Nanobody design against a bacterial bAvd-like domain-containing protein

Target, a bAvd-like domain-containing protein: MKESPIFVKTFDLLKWVIGHTEKFPKTQRFFLAKRINDALFDFYELIGEAAKIKERQIVLLQQADVRLQRLKHYFRLALELRYVSFDQYTFLVKDAGEVGRLLGGWMKSLDNTRNHREGGSAGQR

Starting nanobody, numbered sequentially rather than by an antibody scheme: QVQLVESGGGSVQAGGSLRLSCAASGYIDSYITVAWFRQAPGKGDERVAVILKVDGLTNYADSVKGRFTISQDNAKNTVYLQMNSLKPEDTALYYCASGNIDSGGEWIYNWGQGTQVTVSS

Structure prediction before any mutation:
Amino acid sequence: MKESPIFVKTFDLLKWVIGHTEKFPKTQRFFLAKRINDALFDFYELIGEAAKIKERQIVLLQQADVRLQRLKHYFRLALELRYVSFDQYTFLVKDAGEVGRLLGGWMKSLDNTRNHREGGSAGQR
Amino acid sequence: QVQLVESGGGSVQAGGSLRLSCAASGYIDSYITVAWFRQAPGKGDERVAVILKVDGLTNYADSVKGRFTISQDNAKNTVYLQMNSLKPEDTALYYCASGNIDSGGEWIYNWGQGTQVTVSS
């Protein structure tokens, strides 16, 4: 089993995030906490699918990027509602940023690979 | 490593204002926050203000809230601390620090040399 950094980092982030959202007020566990957790689970699943389904890799990674942005936005809301501290928000942004850079590198490598291997389909996205 | 150079310290009368600057150079992509700390004689360090580089979000110690404002100019890699309504209690050596978080979740700071602020009554 290959342990790519993006999968390792995302799994560690899942553990950290769940450990914080489970402490949200009861009224938010099915709302804001769920939205945060779902965004990160969706991200993890999308990058897993991208690793297996080569013909859809770039589309799946773009959808993953959307989920990562949702995660950051909802965690910012948690900060403003005082469910997390500034330092906890900073940790999330740091780790999500690292995951985002790995994602960006993965997407960039697909553009380079397509350019070297296929050479031809200009305008195809 | 990032290098930090503080400036703008000095002496001022109570009620006055000062603006501190923290210029960063070197590995400027290695940090995620810049914070201002202060150390008064015989006291421990206090983080008075912090700014998150990516989105400019700020946080302040209660002791300076409403009087101090941290800001950044990312084009110049410089962070400012505007200090208004200064009190003698604000007298301290002020340090800027670039911050990151290690893999264990602990803060790692890279410190400047500090600049003295003295507020006379």

All structures and binding effects here are computational predictions, not experimental measurements.

Candidate 1. The change is methionine in place of Ser103 in CDR3, and the predicted verdict is stabilizing for binding. The serine has no lasting contact with the target. Methionine lies against target Asp12, Trp16 and Phe91, and its backbone hydrogen-bonds to Trp16. Nearby, binder Ile101 gains contact with target Asp87, and binder Trp107 forms a hydrogen bond to that aspartate. A long, flexible, nonpolar side chain probably reaches an aromatic patch that serine is too short to use. This candidate becomes the template, the best design so far, on which further replacements are made and judged.

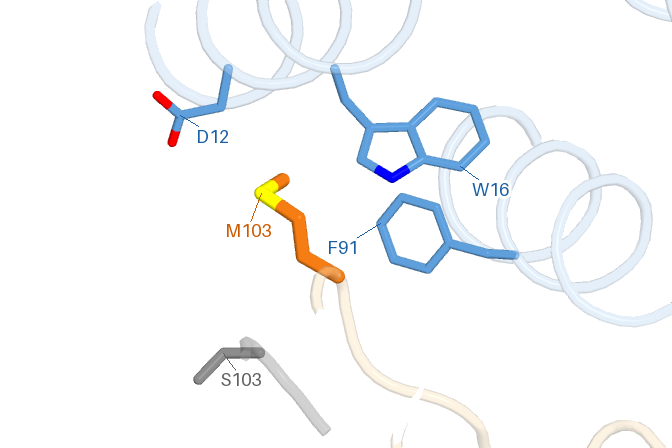
Methionine (new, orange) in place of Ser103 (old, gray, overlaid on the new pose), with target Asp12, Trp16 and Phe91 in blue. The close-ups each come from a single predicted structure, whose polar contacts are dashed; some don't hold up in repeat predictions, and the text doesn't count them.

Candidate 2. Isoleucine in place of Val50 in CDR2, with glutamate in place of Asn100 and asparagine in place of Asp102 in CDR3, likely favors complex formation in the model. Position 50 rests on target Phe86 before and after, while positions 100 and 102 still only graze target Lys94 and Phe91, respectively. The visible differences lie elsewhere. Binder Asp29 gains a salt bridge to target Arg101, and binder Tyr31 settles against target Val93 and Lys94. Binder Ile32 and the backbone of binder Ile101 both let go of Lys94. This suggests a small shift in how the loops sit, but the comparison cannot say which replacement is responsible. All three enter the template.

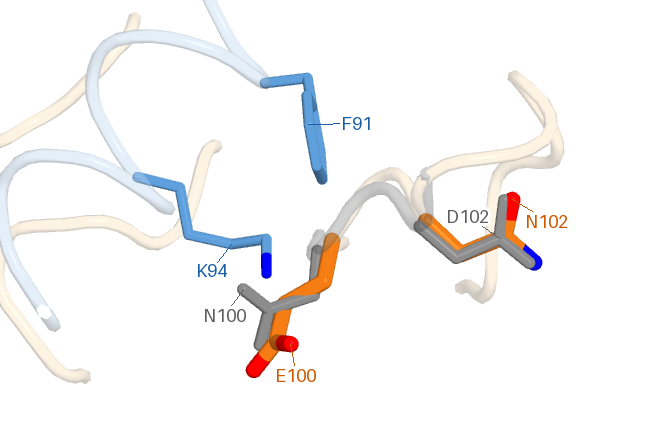
Glutamate in place of Asn100 and asparagine in place of Asp102, with target Phe91 and Lys94.

Candidate 3. Arginine in place of Tyr31 in CDR1 is worth a look, because it is predicted to impair binding. The tyrosine covers a stretch of target helix formed by Val93, Lys94, Gly97 and Arg101. Arginine gives this up for a salt bridge to target Glu98, and the bridge from binder Asp29 to target Arg101 disappears. A flat ring can lie over a glycine and the hydrocarbon stems of its charged neighbours, which seems to be worth more than an exposed ion pair. The template keeps Tyr31.

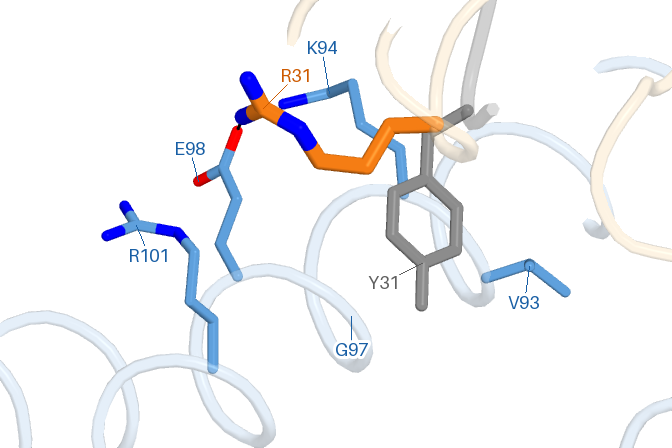
Arginine in place of Tyr31, with target Val93, Lys94, Gly97, Glu98 and Arg101.

Candidate 4. The changes are valine in place of Thr58 in CDR2 and lysine in place of Trp107 in CDR3, and the predicted verdict is strongly destabilizing for binding. In the template, Thr58 only brushes target Phe86, whereas Trp107 leans on target Asp87 and hydrogen-bonds to it. The candidate cannot be placed reliably on the target, so its contacts are unknown. Lysine could in principle pair with an aspartate, but it lacks the broad, rigid surface of an indole. Losing the tryptophan is the more plausible cause, though the replacements are not tested separately. Neither is kept.

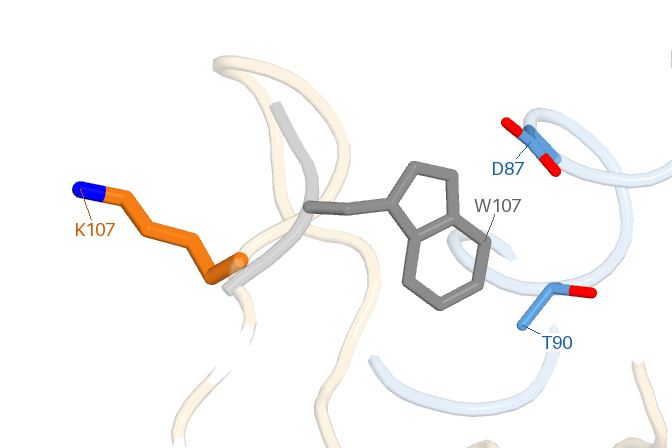
Lysine in place of Trp107, with target Asp87 and Thr90.

Candidate 5. Histidine in place of Asn59 in CDR2 likely leaves complex formation about unchanged, according to the prediction. Both side chains sit against target Phe86, and no other contact changes. A small aromatic ring apparently offers the phenylalanine no more than the flat amide already does. The template retains Asn59.

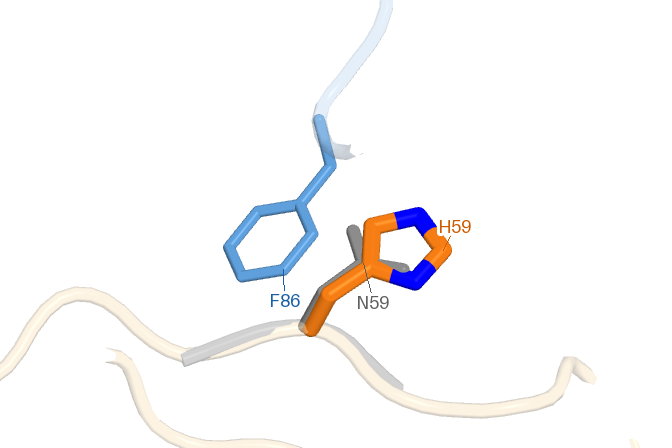
Histidine in place of Asn59, with target Phe86.

Candidate 6. Lysine in place of Ser30 in CDR1 merits attention, because it improves predicted binding. Serine and lysine alike make only glancing contact with target Arg101, and the one other difference is that binder Leu52 loses its contact with target Thr90. The contacts do not explain the gain, particularly as a positive charge is no natural partner for arginine. Lys30 joins the template.

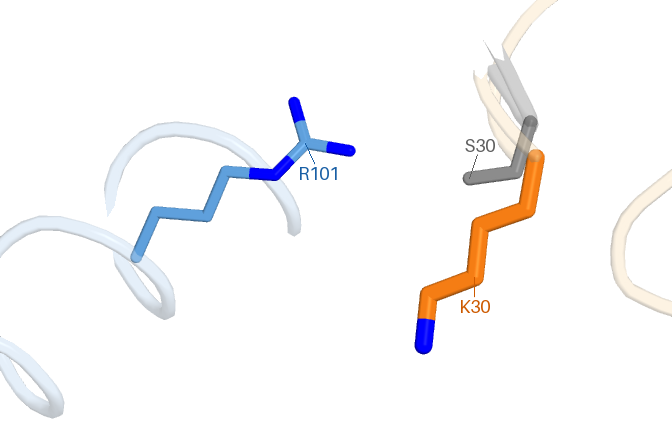
Lysine in place of Ser30, with target Arg101.

Candidate 7. The change is valine in place of Ile50, restoring the starting residue, and the predicted verdict is destabilizing for binding. Either side chain meets target Phe86, and the result is worse even though binder Leu52 regains target Thr90. The extra carbon of isoleucine probably fills the space beside the ring more completely. This reversal isolates one replacement from candidate 2 and supports a contribution from Ile50, while leaving the other two unresolved. Ile50 stays.

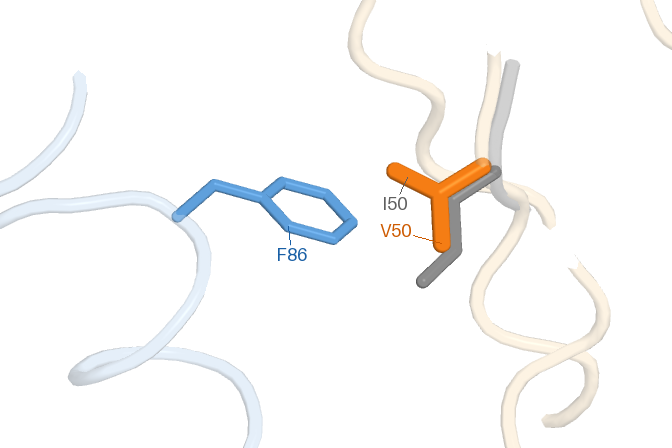
Valine in place of Ile50, with target Phe86.

Candidate 8. Asparagine in place of Tyr31 likely disfavors formation of the modelled complex. The tyrosine's contacts with target Val93, Lys94, Gly97 and Arg101 vanish, and the shorter, polar asparagine finds no consistent partner. Together with the arginine result, this suggests that the site rewards the broad surface of a ring, which neither a long charged chain nor a small amide supplies. Tyr31 remains in the template.

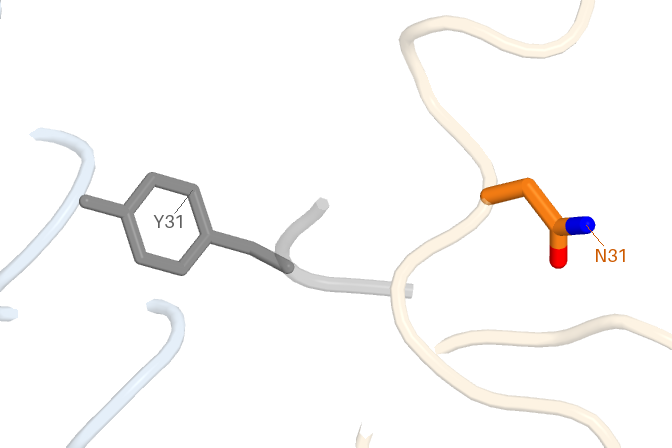
Asparagine in place of Tyr31, with the old binder overlaid on the new pose and no target residue near enough to draw.

Candidate 9. Leucine in place of Thr33 in CDR1 is worth a look, because it is predicted to impair binding severely. Threonine makes only slight contact with target Thr90, while leucine presses against it. At the same time, binder Met103 loses its backbone hydrogen bond to target Trp16. One reading is that the larger side chain crowds a tight spot and disturbs the seating of CDR3, so that closer local contact comes at a cost elsewhere. The template keeps Thr33.

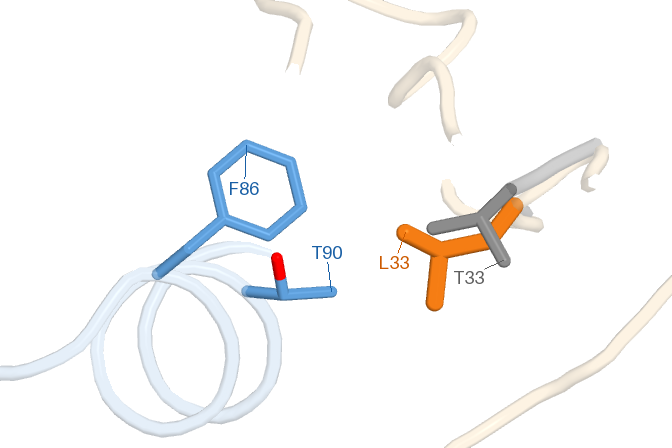
Leucine in place of Thr33, with target Phe86 and Thr90.

Candidate 10. The changes are alanine in place of Thr33 and tyrosine in place of Leu52 in CDR2, and the predicted verdict is strongly destabilizing for binding. In the template, Thr33 skims target Thr90, and Leu52 fits against target Tyr89 and Val93. No dependable binding arrangement emerges for the candidate. Tyrosine may be too bulky for the leucine's place, or alanine may remove support that threonine gives the loops; the pair does not distinguish these possibilities. Both replacements are dropped.

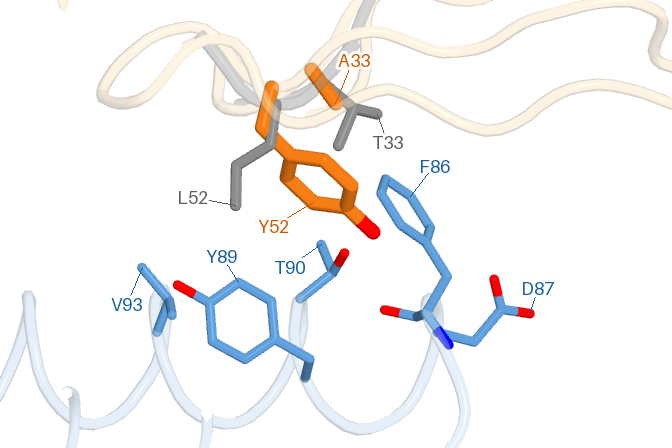
Tyrosine in place of Leu52 and alanine in place of Thr33, overlaid on the template's pose, with target Phe86, Asp87, Tyr89, Thr90 and Val93.

Candidate 11. Tyrosine in place of both Ile101 and Trp107 in CDR3 likely disfavors complex formation by a large predicted margin. Binder Ile101 nestles among target Asp87, Thr90 and Phe91; of these, Tyr101 rests only on Phe91, though it hydrogen-bonds to the backbone of Asp87. Binder Tyr107 loses the tryptophan's hydrogen bond and packing with Asp87 and merely brushes Thr90. Binder Thr33 gains contact with Thr90, but binder Met103 comes away from target Asp12 and Trp16. CDR3 seems to lose its fit as a whole, and the loss cannot be assigned to either tyrosine alone. The template is unchanged.

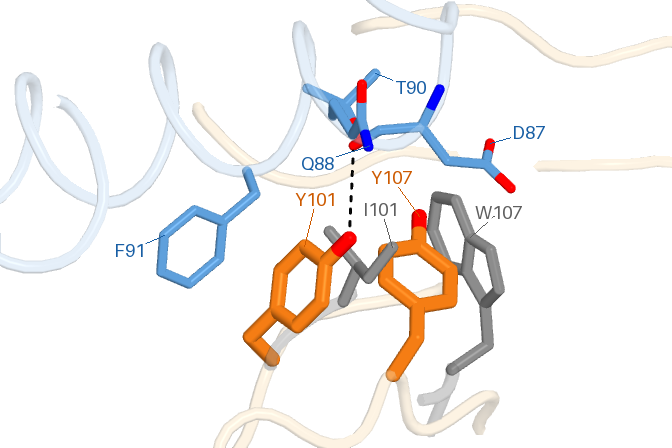
Tyrosine in place of Ile101 and of Trp107, with target Asp87, Gln88, Thr90 and Phe91.

Candidate 12. Aspartate in place of Thr33, methionine in place of Ile50 and proline in place of Ile101 are of interest, because together they are expected to impair binding severely. The original residues lie, respectively, near target Thr90, on target Phe86, and against target Asp87, Thr90 and Phe91. The candidate's position on the target is too uncertain to read contacts from. Aspartate may bury a charge, methionine trades a branched shape for a flexible one, and proline constrains the CDR3 backbone. Any of these could contribute, and none is carried forward.

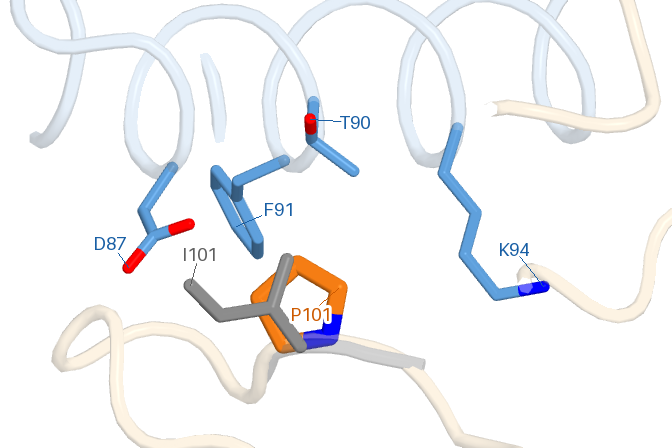
Proline in place of Ile101, with target Asp87, Thr90, Phe91 and Lys94.

Candidate 13. The change is glutamate in place of Ile101, and the predicted verdict is strongly destabilizing for binding. Where isoleucine fits against target Asp87, Thr90 and Phe91, glutamate keeps only a faint contact with Phe91. Binder Met103 also loses its backbone hydrogen bond to target Trp16. Binder Thr33 and Leu52 gain contact with Thr90, and binder Glu100 moves away from the like charge of target Glu98, but these shifts do not compensate. A carboxylate presumably suits neither the aromatic ring nor the neighbouring aspartate. With the tyrosine and proline candidates, this points to a need for a branched, nonpolar side chain, and Ile101 stays.

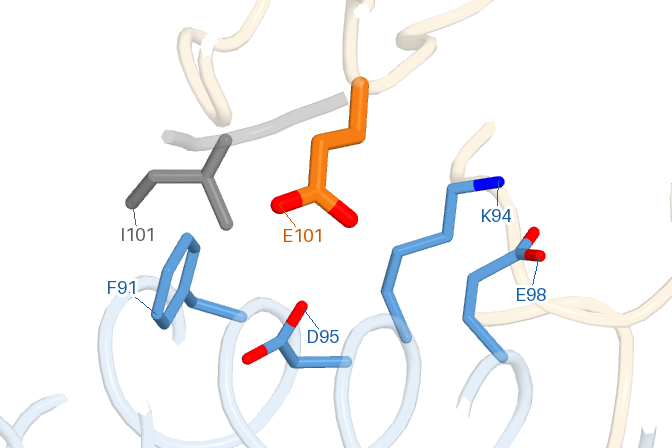
Glutamate in place of Ile101, with the old binder overlaid on the new pose and target Phe91, Lys94, Asp95 and Glu98.

Candidate 14. Glutamate in place of Thr58 likely leaves formation of the modelled complex essentially unaffected. Both residues are in only marginal contact with target Phe86, and binder Leu52 picks up target Thr90 without evident benefit. Tolerance of a charge suggests that position 58 faces mostly solvent, which fits the suspicion that candidate 4 suffers from the loss of Trp107. The template retains Thr58.

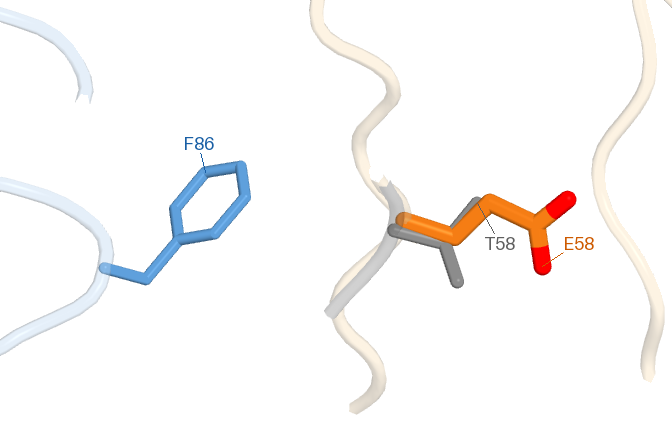
Glutamate in place of Thr58, with target Phe86.

Candidate 15. Phenylalanine in place of Ile32 in CDR1 and isoleucine in place of Leu57 in CDR2 are worth a look, because together they improve predicted binding. Position 32 has no persistent target contact before or after, and Ile57 meets the same target residues as the leucine: Arg76, Phe86 and Tyr89. Binder Leu52 gains target Thr90, and binder Glu100 loses its packing against target Lys94. Better internal support for CDR1 or a closer fit at position 57 is possible, but the contacts establish neither. Both replacements enter the template.

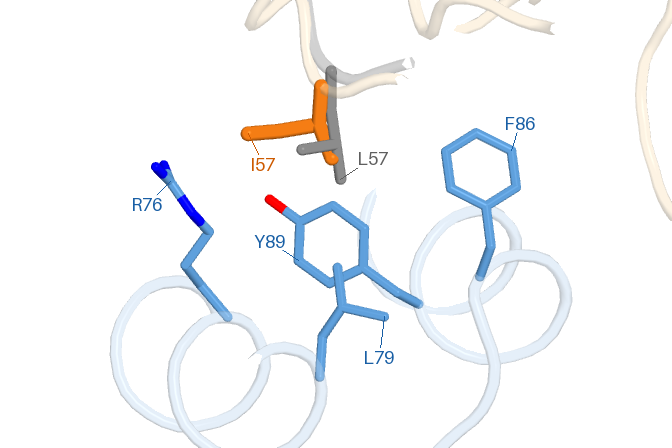
Isoleucine in place of Leu57, with target Arg76, Leu79, Phe86 and Tyr89.

Candidate 15 is the best design overall, with a confidently modelled interface and far better predicted binding than the starting nanobody. It carries the new residues Lys30, Phe32, Ile50, Ile57, Glu100, Asn102 and Met103.

Final sequence: QVQLVESGGGSVQAGGSLRLSCAASGYIDKYFTVAWFRQAPGKGDERVAIILKVDGITNYADSVKGRFTISQDNAKNTVYLQMNSLKPEDTALYYCASGEINMGGEWIYNWGQGTQVTVSS

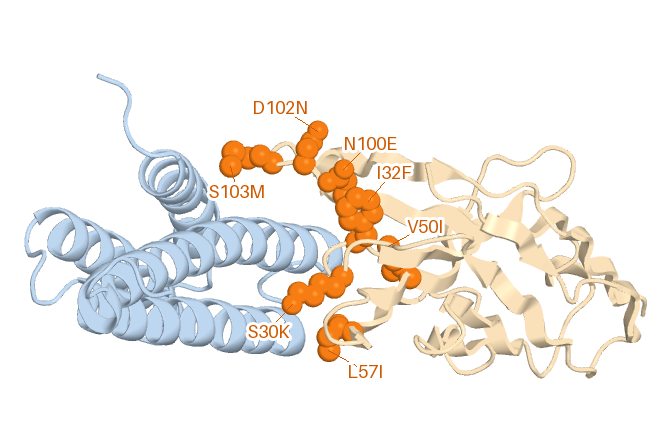
The whole final complex, with the target in pale blue, the binder in pale orange and side chains that differ from the start as orange spheres.

The predictions favor a binder that covers the target's helical face from Phe86 to Arg101 with closely fitted, mostly nonpolar side chains. The best-supported choices are isoleucine at 50 against target Phe86, isoleucine at 101 against target Asp87, Thr90 and Phe91, methionine at 103 reaching target Trp16, and tyrosine at 31 lying over target Gly97. Binder Leu52 and Ile57 add aliphatic packing around target Tyr89, and binder Trp107 both covers and hydrogen-bonds to target Asp87, although none of these is tested alone.

Polar links complete the modelled interface: binder Asp29 to target Arg101, framework Arg47 to target Asp87, and binder Asp55 to target Tyr89. Binder positions 58 and 59 tolerate glutamate and histidine, respectively, while binder Glu100 remains near the like charge of target Glu98. The predictions argue against a negative charge at binder position 101, added bulk at 33, a smaller side chain at 50, and trading the ring at 31 for a charged or small polar group.